Target, a DUF3006 family protein from Bacillaceae: MKGFLDRIENDRHAVIIVEEINQQFVIAKNHLPSGSQIHDWFELSEKDGDIINISLDRKTTEIQKNKTENLINRVRTKNKGSKFKKRG
Starting minibinder, 89 residues: RAERLLERFERLMERFNPRFRRFEFQLTDFWEQVKDEFDEDDLEELLFEFVLELIEERAEENEDEEVREELERFREAAERVFERFMAEQ

This is the structural model for those sequences.
Amino acid sequence: MKGFLDRIENDRHAVIIVEEINQQFVIAKNHLPSGSQIHDWFELSEKDGDIINISLDRKTTEIQKNKTENLINRVRTKNKGSKFKKRG
Amino acid sequence: RAERLLERFERLMERFNPRFRRFEFQLTDFWEQVKDEFDEDDLEELLFEFVLELIEERAEENEDEEVREELERFREAAERVFERFMAEQ
Repeated sequence: MKGFLDRIENDRHAVIIVEEINQQFVIAKNHLPSGSQIHDWFELSEKDGDIINISLDRKTTEIQKNKTENLINRVRTKNKGSKFKKRG
Repeated sequence: RAERLLERFERLMERFNPRFRRFEFQLTDFWEQVKDEFDEDDLEELLFEFVLELIEERAEENEDEEVREELERFREAAERVFERFMAEQ
């Protein structure tokens, strides 16, 4: 399953969202793979409501980052117009 | 003004189950990149346009009927948030 690191609570707990099953999981921050950052993607497995394996998915992280940047730039450039934007 | 609309969309995203919480991060990233390039009226419309683009992109990536139905409910709620916000201006 793919997981997304949504946030760190109290500098101790990582909240991971698995969109496929519409669920979130909480694990200890120190159980995150080395090099993990907020908004990274993970390959994970679950048993009885607990995450039992988790690894950083750098390919998915890069793909999703690029998709977001492309979407932002598409909206930004379609609307970067000749409208008056005056320095006051 | 435009930041208040951002906050309303963020609260909306929180009310939908975990599946769409990632939209909040994407919207914040968008805001941080555009907030200094456009005036407030344009920013309000850009925020709404970006929310609609998030929905469309997610629908294209997903064939699941449950997800698509949830996206439609989210889109309708976002339209109401925007319409209400603009009526207050």

The sequence shown for the target may be only one domain of the full protein. The binder covered two neighboring surfaces on it. One is a patch of strands and loops containing F4, D6, I17, E19, N22, H39 and W41. The other is a helical stretch from Q64 to K80, where greasy residues (L71, I72, V75) sit among many positive ones (K67, R74, R76, K78, K80). The binder's helix 2 ran across both surfaces, with P18, R19, R21, R22 and F25 near the strands and F30, Q33 and E37 over the target's helices. Its helix 3 added F50, E53 and E61 against the helical part. All structures and outcomes described here were computed; nothing was measured in a laboratory.

The first variant carried D36G, a substitution in helix 2. Predicted affinity was essentially unchanged, and the parent sequence stayed as it was. Neither the aspartate nor the glycine held a steady contact with the target. The binder's D42 lost its salt bridge with the target's K83, but that loss came with no clear change in the prediction.

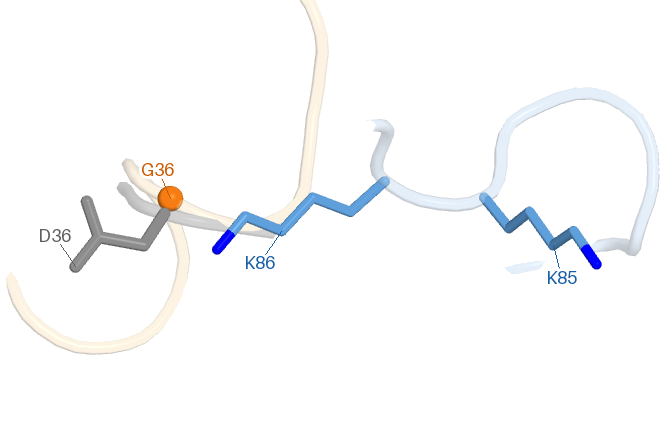
Close-up of D36G near the target's K85 and K86, with the old side chain in gray, the new one in orange and the target's residues in blue. Throughout, dashed lines are the polar contacts of just the one model drawn; a bond that most other predictions lack is treated as absent in the text.

N17K/F50Y/R58M changed the loop before helix 2 and two positions in helix 3. This variant was predicted to diminish binding, so none of it was kept. K17 packed on the target's N22 more firmly than N17 had. Y50 held L71 and I72 but lost V75, and M58 gave up the salt bridge R58 had made with E19. Losing a charge pair and adding a polar group to a greasy contact may both have hurt, but the variant cannot separate them.

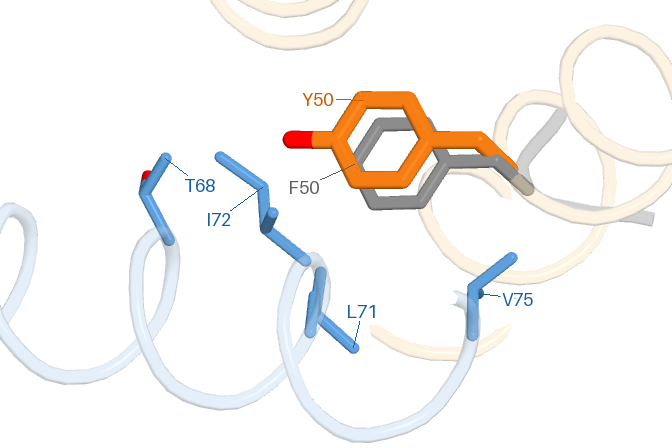
Close-up of F50Y beside the target's T68, L71, I72 and V75.

F25Y/F38Y/L46Y placed three tyrosines, one each in helix 2, the following loop and helix 3. Predicted affinity decreased, and the parent sequence was retained. Y25 actually gained contacts, packing on F4 as well as H39 and hydrogen bonding to D6. Y38, however, lost the packing F38 had on K80, while Y46 still packed on N79. Elsewhere, the binder's E49 lost its salt bridge with K78. The gains at position 25 evidently did not make up for the rest.

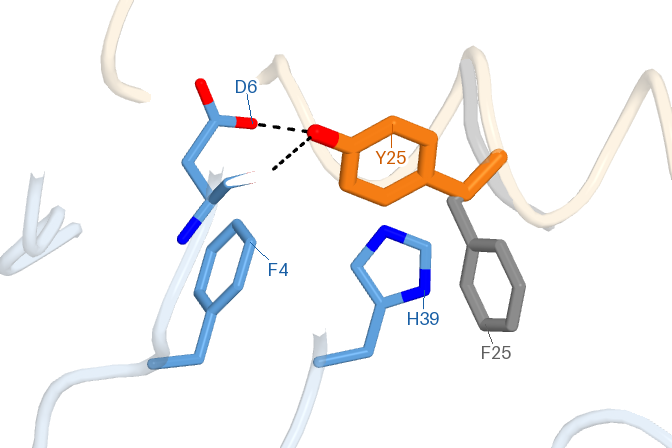
Close-up of F25Y beside the target's F4, D6 and H39.

F25H/E37D/E49D altered two positions in helix 2 and one in helix 3. The variant was predicted to boost binding, and all three substitutions were carried forward. H25 packed on F4 and H39 and hydrogen bonded to D6, where F25 had only packed on H39. D37 kept the salt bridge with R76. D49 kept its hydrogen bond to N79 but lost the salt bridge with K78 and the packing on V75. A polar aromatic ring suits a site that pairs aromatic residues with an acid, though the three changes were never tested apart.

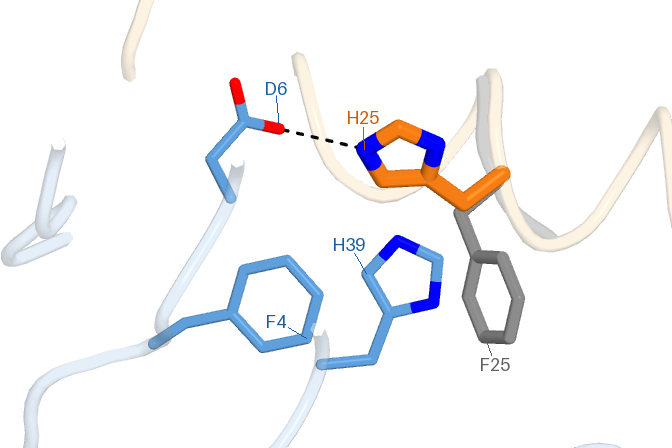
Close-up of F25H beside the target's F4, D6 and H39.

R22Q/Q26A/D29W, all in helix 2, came on that new parent sequence. Binding was predicted to fall sharply, and the variant was dropped. Q22 still packed on F4 and W41 but lost the salt bridge with E19 and the hydrogen bond to Q64. A26 lost the hydrogen bond to T68. W29 gained broad packing on K65, T68, E69 and I72. That new surface apparently could not offset the lost polar contacts, although the bulky tryptophan may itself have been a burden.

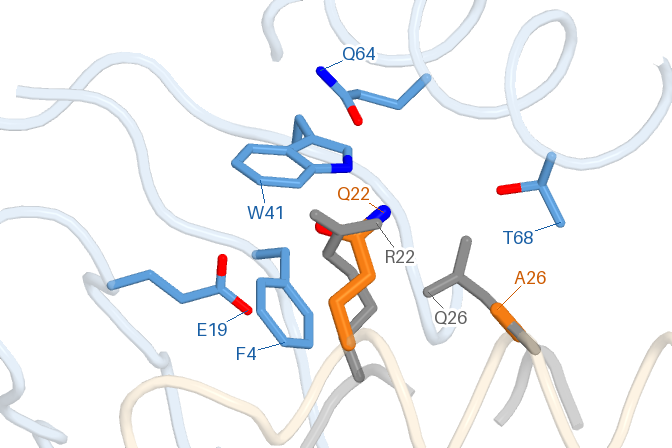
Close-up of R22Q and Q26A beside the target's F4, E19, W41, Q64 and T68.

D42Q/L46E/E70Y touched helix 3 twice and helix 4 once. The variant was expected to reduce affinity, leaving the parent sequence in place. Q42 lost D42's contact with K83, and E46 lost most of the packing L46 had on V75 and N79. Position 70 made no steady contact before or after. Swapping a greasy side chain for a charged one beside V75 is a plausible part of the cause, but the edits came together.

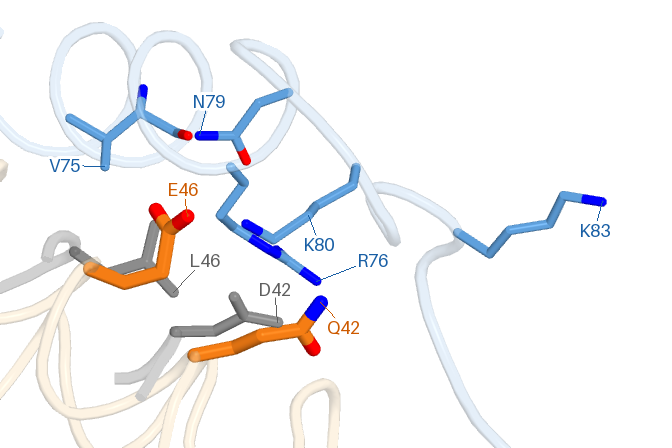
Close-up of L46E and D42Q beside the target's V75, R76, N79, K80 and K83.

P18A/R19N/E53M combined two substitutions at the start of helix 2 with one in helix 3. A large drop in affinity was predicted, and nothing was carried forward. A18 kept only a slight touch on I17, where P18 had packed on I17, N22 and Q23. N19 lost the hydrogen bonds R19 had made around E19 and N22, and M53 lost the salt bridge with R74. The binder also shifted on the target, which suggests that these contacts together helped hold it in place.

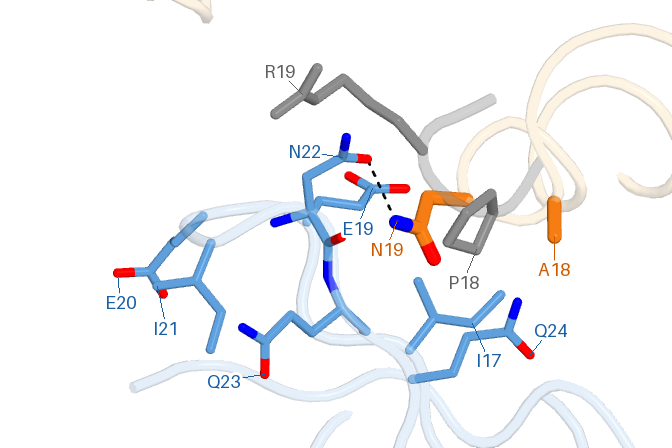
Close-up of R19N and P18A beside the target's I17, E19, E20, I21, N22, Q23 and Q24.

D42E/L46M/R58Y stayed within helix 3. Predicted affinity barely moved, so the parent sequence did not change. E42 formed a salt bridge with K83, M46 kept the packing on V75 and N79 and added R76, and Y58 replaced the salt bridge with E19 by a hydrogen bond and packing. Each new side chain kept much of the old one's character or contact, which may explain the flat result.

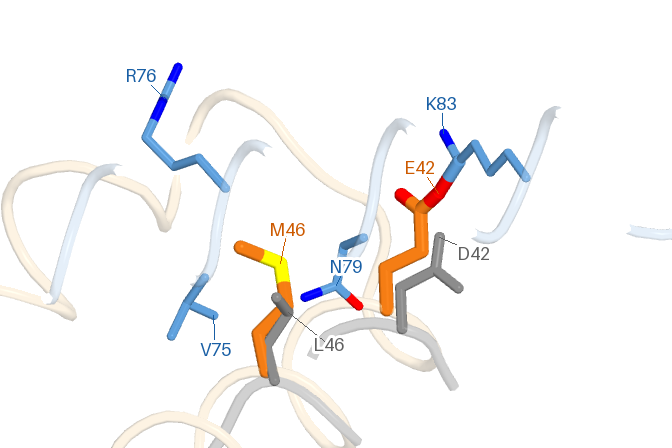
Close-up of L46M and D42E beside the target's V75, R76, N79 and K83.

R19K/F30H/D42S spanned helices 2 and 3. The variant was predicted to weaken binding severely, and it was set aside. K19 kept its positive charge and the backbone hydrogen bond to N22, but lost the side-chain hydrogen bond to E19's backbone. H30 held I72 and let go of V75, while S42 lost the packing on K83. The binder's D37 also lost its salt bridge with R76. A more polar ring in the greasy contact at position 30 may have contributed.

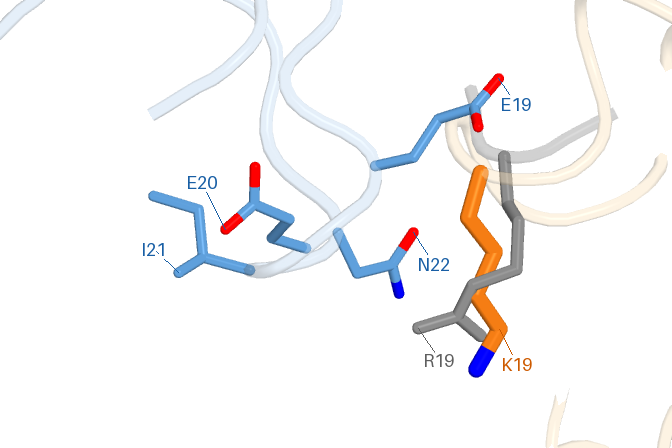
Close-up of R19K beside the target's E19, E20, I21 and N22.

Q33R was a single substitution in helix 2. It left predicted affinity about level, and Q33 was retained. R33 turned a hydrogen bond with E69 into a salt bridge and still packed on I72, but the backbone hydrogen bond to R76 disappeared. The gain of an opposite charge may have been offset by placing a positive group near R76.

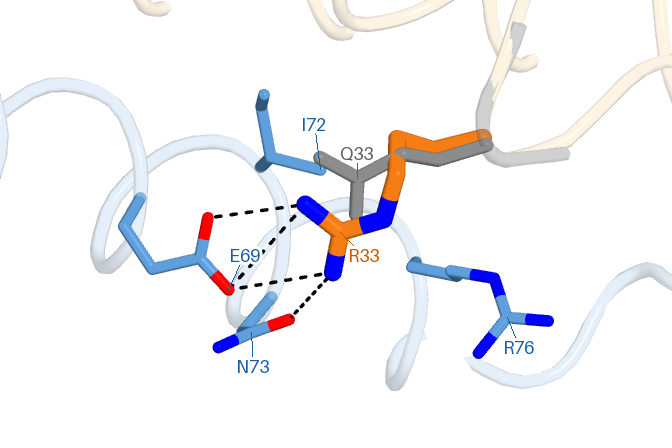
Close-up of Q33R beside the target's E69, I72, N73 and R76.

R22Y, also alone, replaced an arginine in helix 2 with an aromatic residue. No real change in affinity was predicted, and the parent sequence held. Y22 lost the salt bridge with E19 but packed on F4, W41 and Q64 and hydrogen bonded to W41. The binder's H25 lost its contacts with F4 and D6. Aromatic packing seems to have roughly paid for the missing charge.

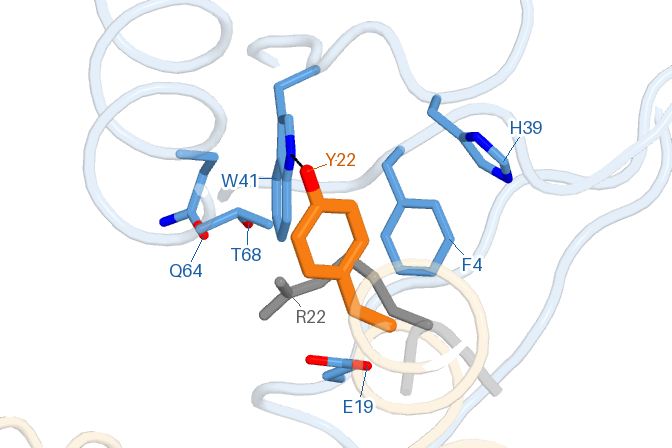
Close-up of R22Y beside the target's F4, E19, H39, W41, Q64 and T68.

R19S/Q26S/D42Q shortened two side chains in helix 2 and neutralized one in helix 3. The variant was predicted to diminish binding and was not adopted. S19 still packed on E19 and N22 but lost R19's hydrogen bonds. S26 lost the hydrogen bond to T68, and Q42 only brushed K83. Shorter side chains reach less far, a likely but unseparated reason.

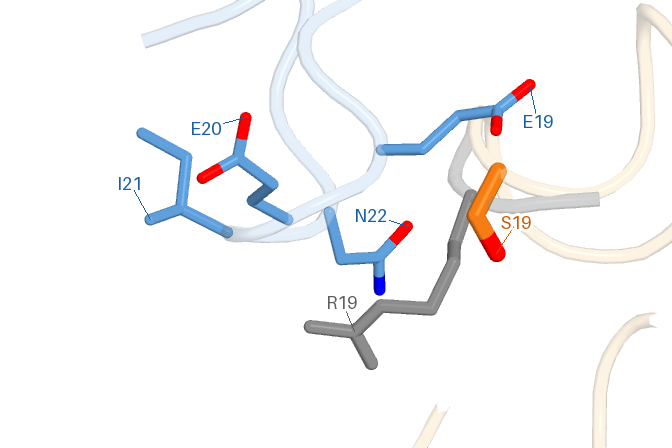
Close-up of R19S beside the target's E19, E20, I21 and N22.

F38Y was tried by itself in the loop after helix 2. Predicted affinity came out nearly identical, and F38 remained. Y38 exchanged packing on R76 and K80 for a hydrogen bond to R76. One contact apparently substituted for the other, so this position looks tolerant of either ring.

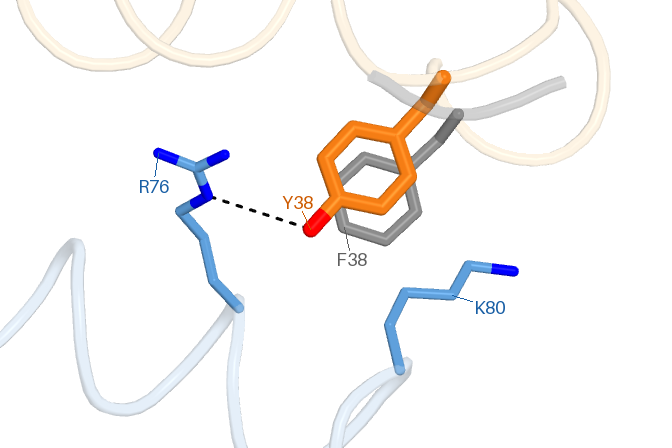
Close-up of F38Y beside the target's R76 and K80.

L46R put a long, charged side chain into helix 3. The prediction again showed no meaningful change, and L46 stayed. R46 packed on V75 and K80 and hydrogen bonded to the backbone of V75, R76 and K78, while the packing on N79 was lost. Those added bonds may have been balanced by the cost of a positive charge in a positive neighborhood.

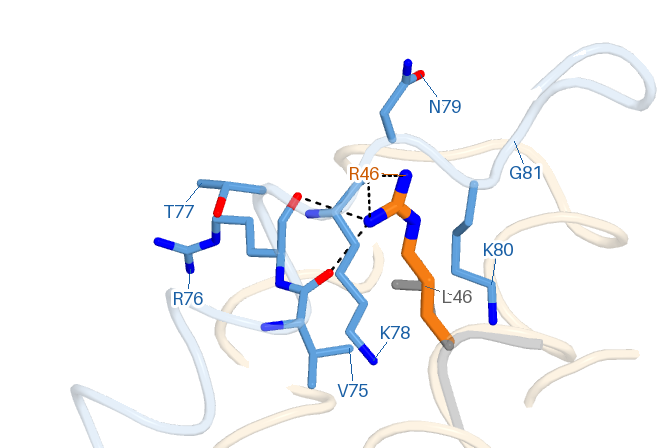
Close-up of L46R beside the target's V75, R76, T77, K78, N79, K80 and G81.

R22W placed the largest aromatic side chain at the same helix 2 position as R22Y. Predicted affinity increased, and W22 joined the parent sequence. The salt bridge with E19 was gone, but W22 packed on F4, H39, W41 and Q64 and kept a hydrogen bond to Q64. The binder's R19 and R21 also gained hydrogen bonds to the target's E20 and E19. A broad aromatic surface suits this cluster of rings and probably outweighed the lost charge pair.

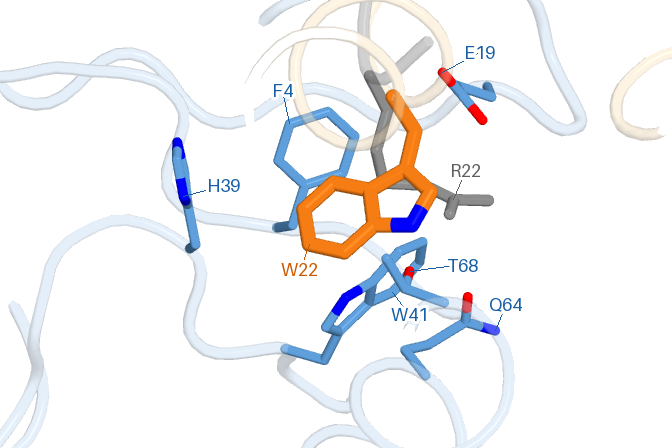
Close-up of R22W beside the target's F4, E19, H39, W41, Q64 and T68.

P18V changed the start of helix 2. It was expected to reduce affinity, and P18 was kept. V18 still packed on I17, N22 and Q23 and even gained a backbone hydrogen bond to N22. The binder's R19, however, lost its hydrogen bonds to the backbone of E19 and E20, which may account for the decrease. The contacts at position 18 itself do not explain it.

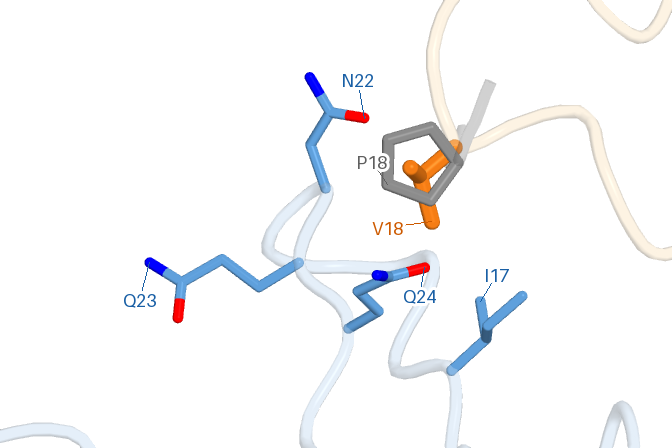
Close-up of P18V beside the target's I17, N22, Q23 and Q24.

The best design overall was therefore the R22W variant, which differs from the starting one by R22W, F25H, E37D and E49D and is predicted to bind better than it: RAERLLERFERLMERFNPRFRWFEHQLTDFWEQVKDDFDEDDLEELLFDFVLELIEERAEENEDEEVREELERFREAAERVFERFMAEQ

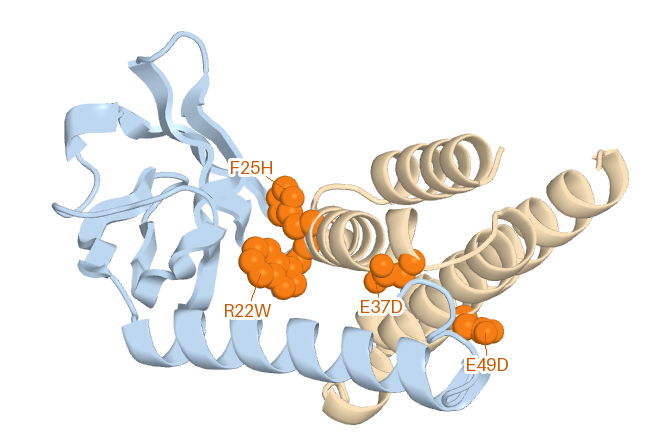
The whole final complex, with the target in pale blue, the binder in pale orange and the side chains that differ from the start as orange spheres.

For this target, the predictions favor a binder that meets the F4, H39 and W41 cluster with a broad aromatic side chain. Tryptophan at position 22 is the best supported choice, since it was tested alone; tyrosine only matched arginine. Histidine at position 25 fits beside F4, H39 and D6, but its benefit was seen only alongside E37D and E49D. Proline at 18 is worth keeping, as valine alone did worse. Arginine at 19 looks valuable for its hydrogen bonds around E19, E20 and N22: asparagine, lysine and serine all appeared in weaker variants, though never alone.

Over the helical surface, the predictions favor greasy aromatic residues at 30 and 50 against I72 and V75, and glutamine at 26 for T68. Acids at 37 and 53 suit R76 and R74. The evidence at all these positions comes from combined changes. Positions 33, 38 and 46 are more forgiving: arginine at 33 or 46 and tyrosine at 38 made little difference alone. What to avoid is trimming several polar contacts at once, making the greasy positions more polar, or counting on added packing, such as tryptophan at 29, to repay what was lost.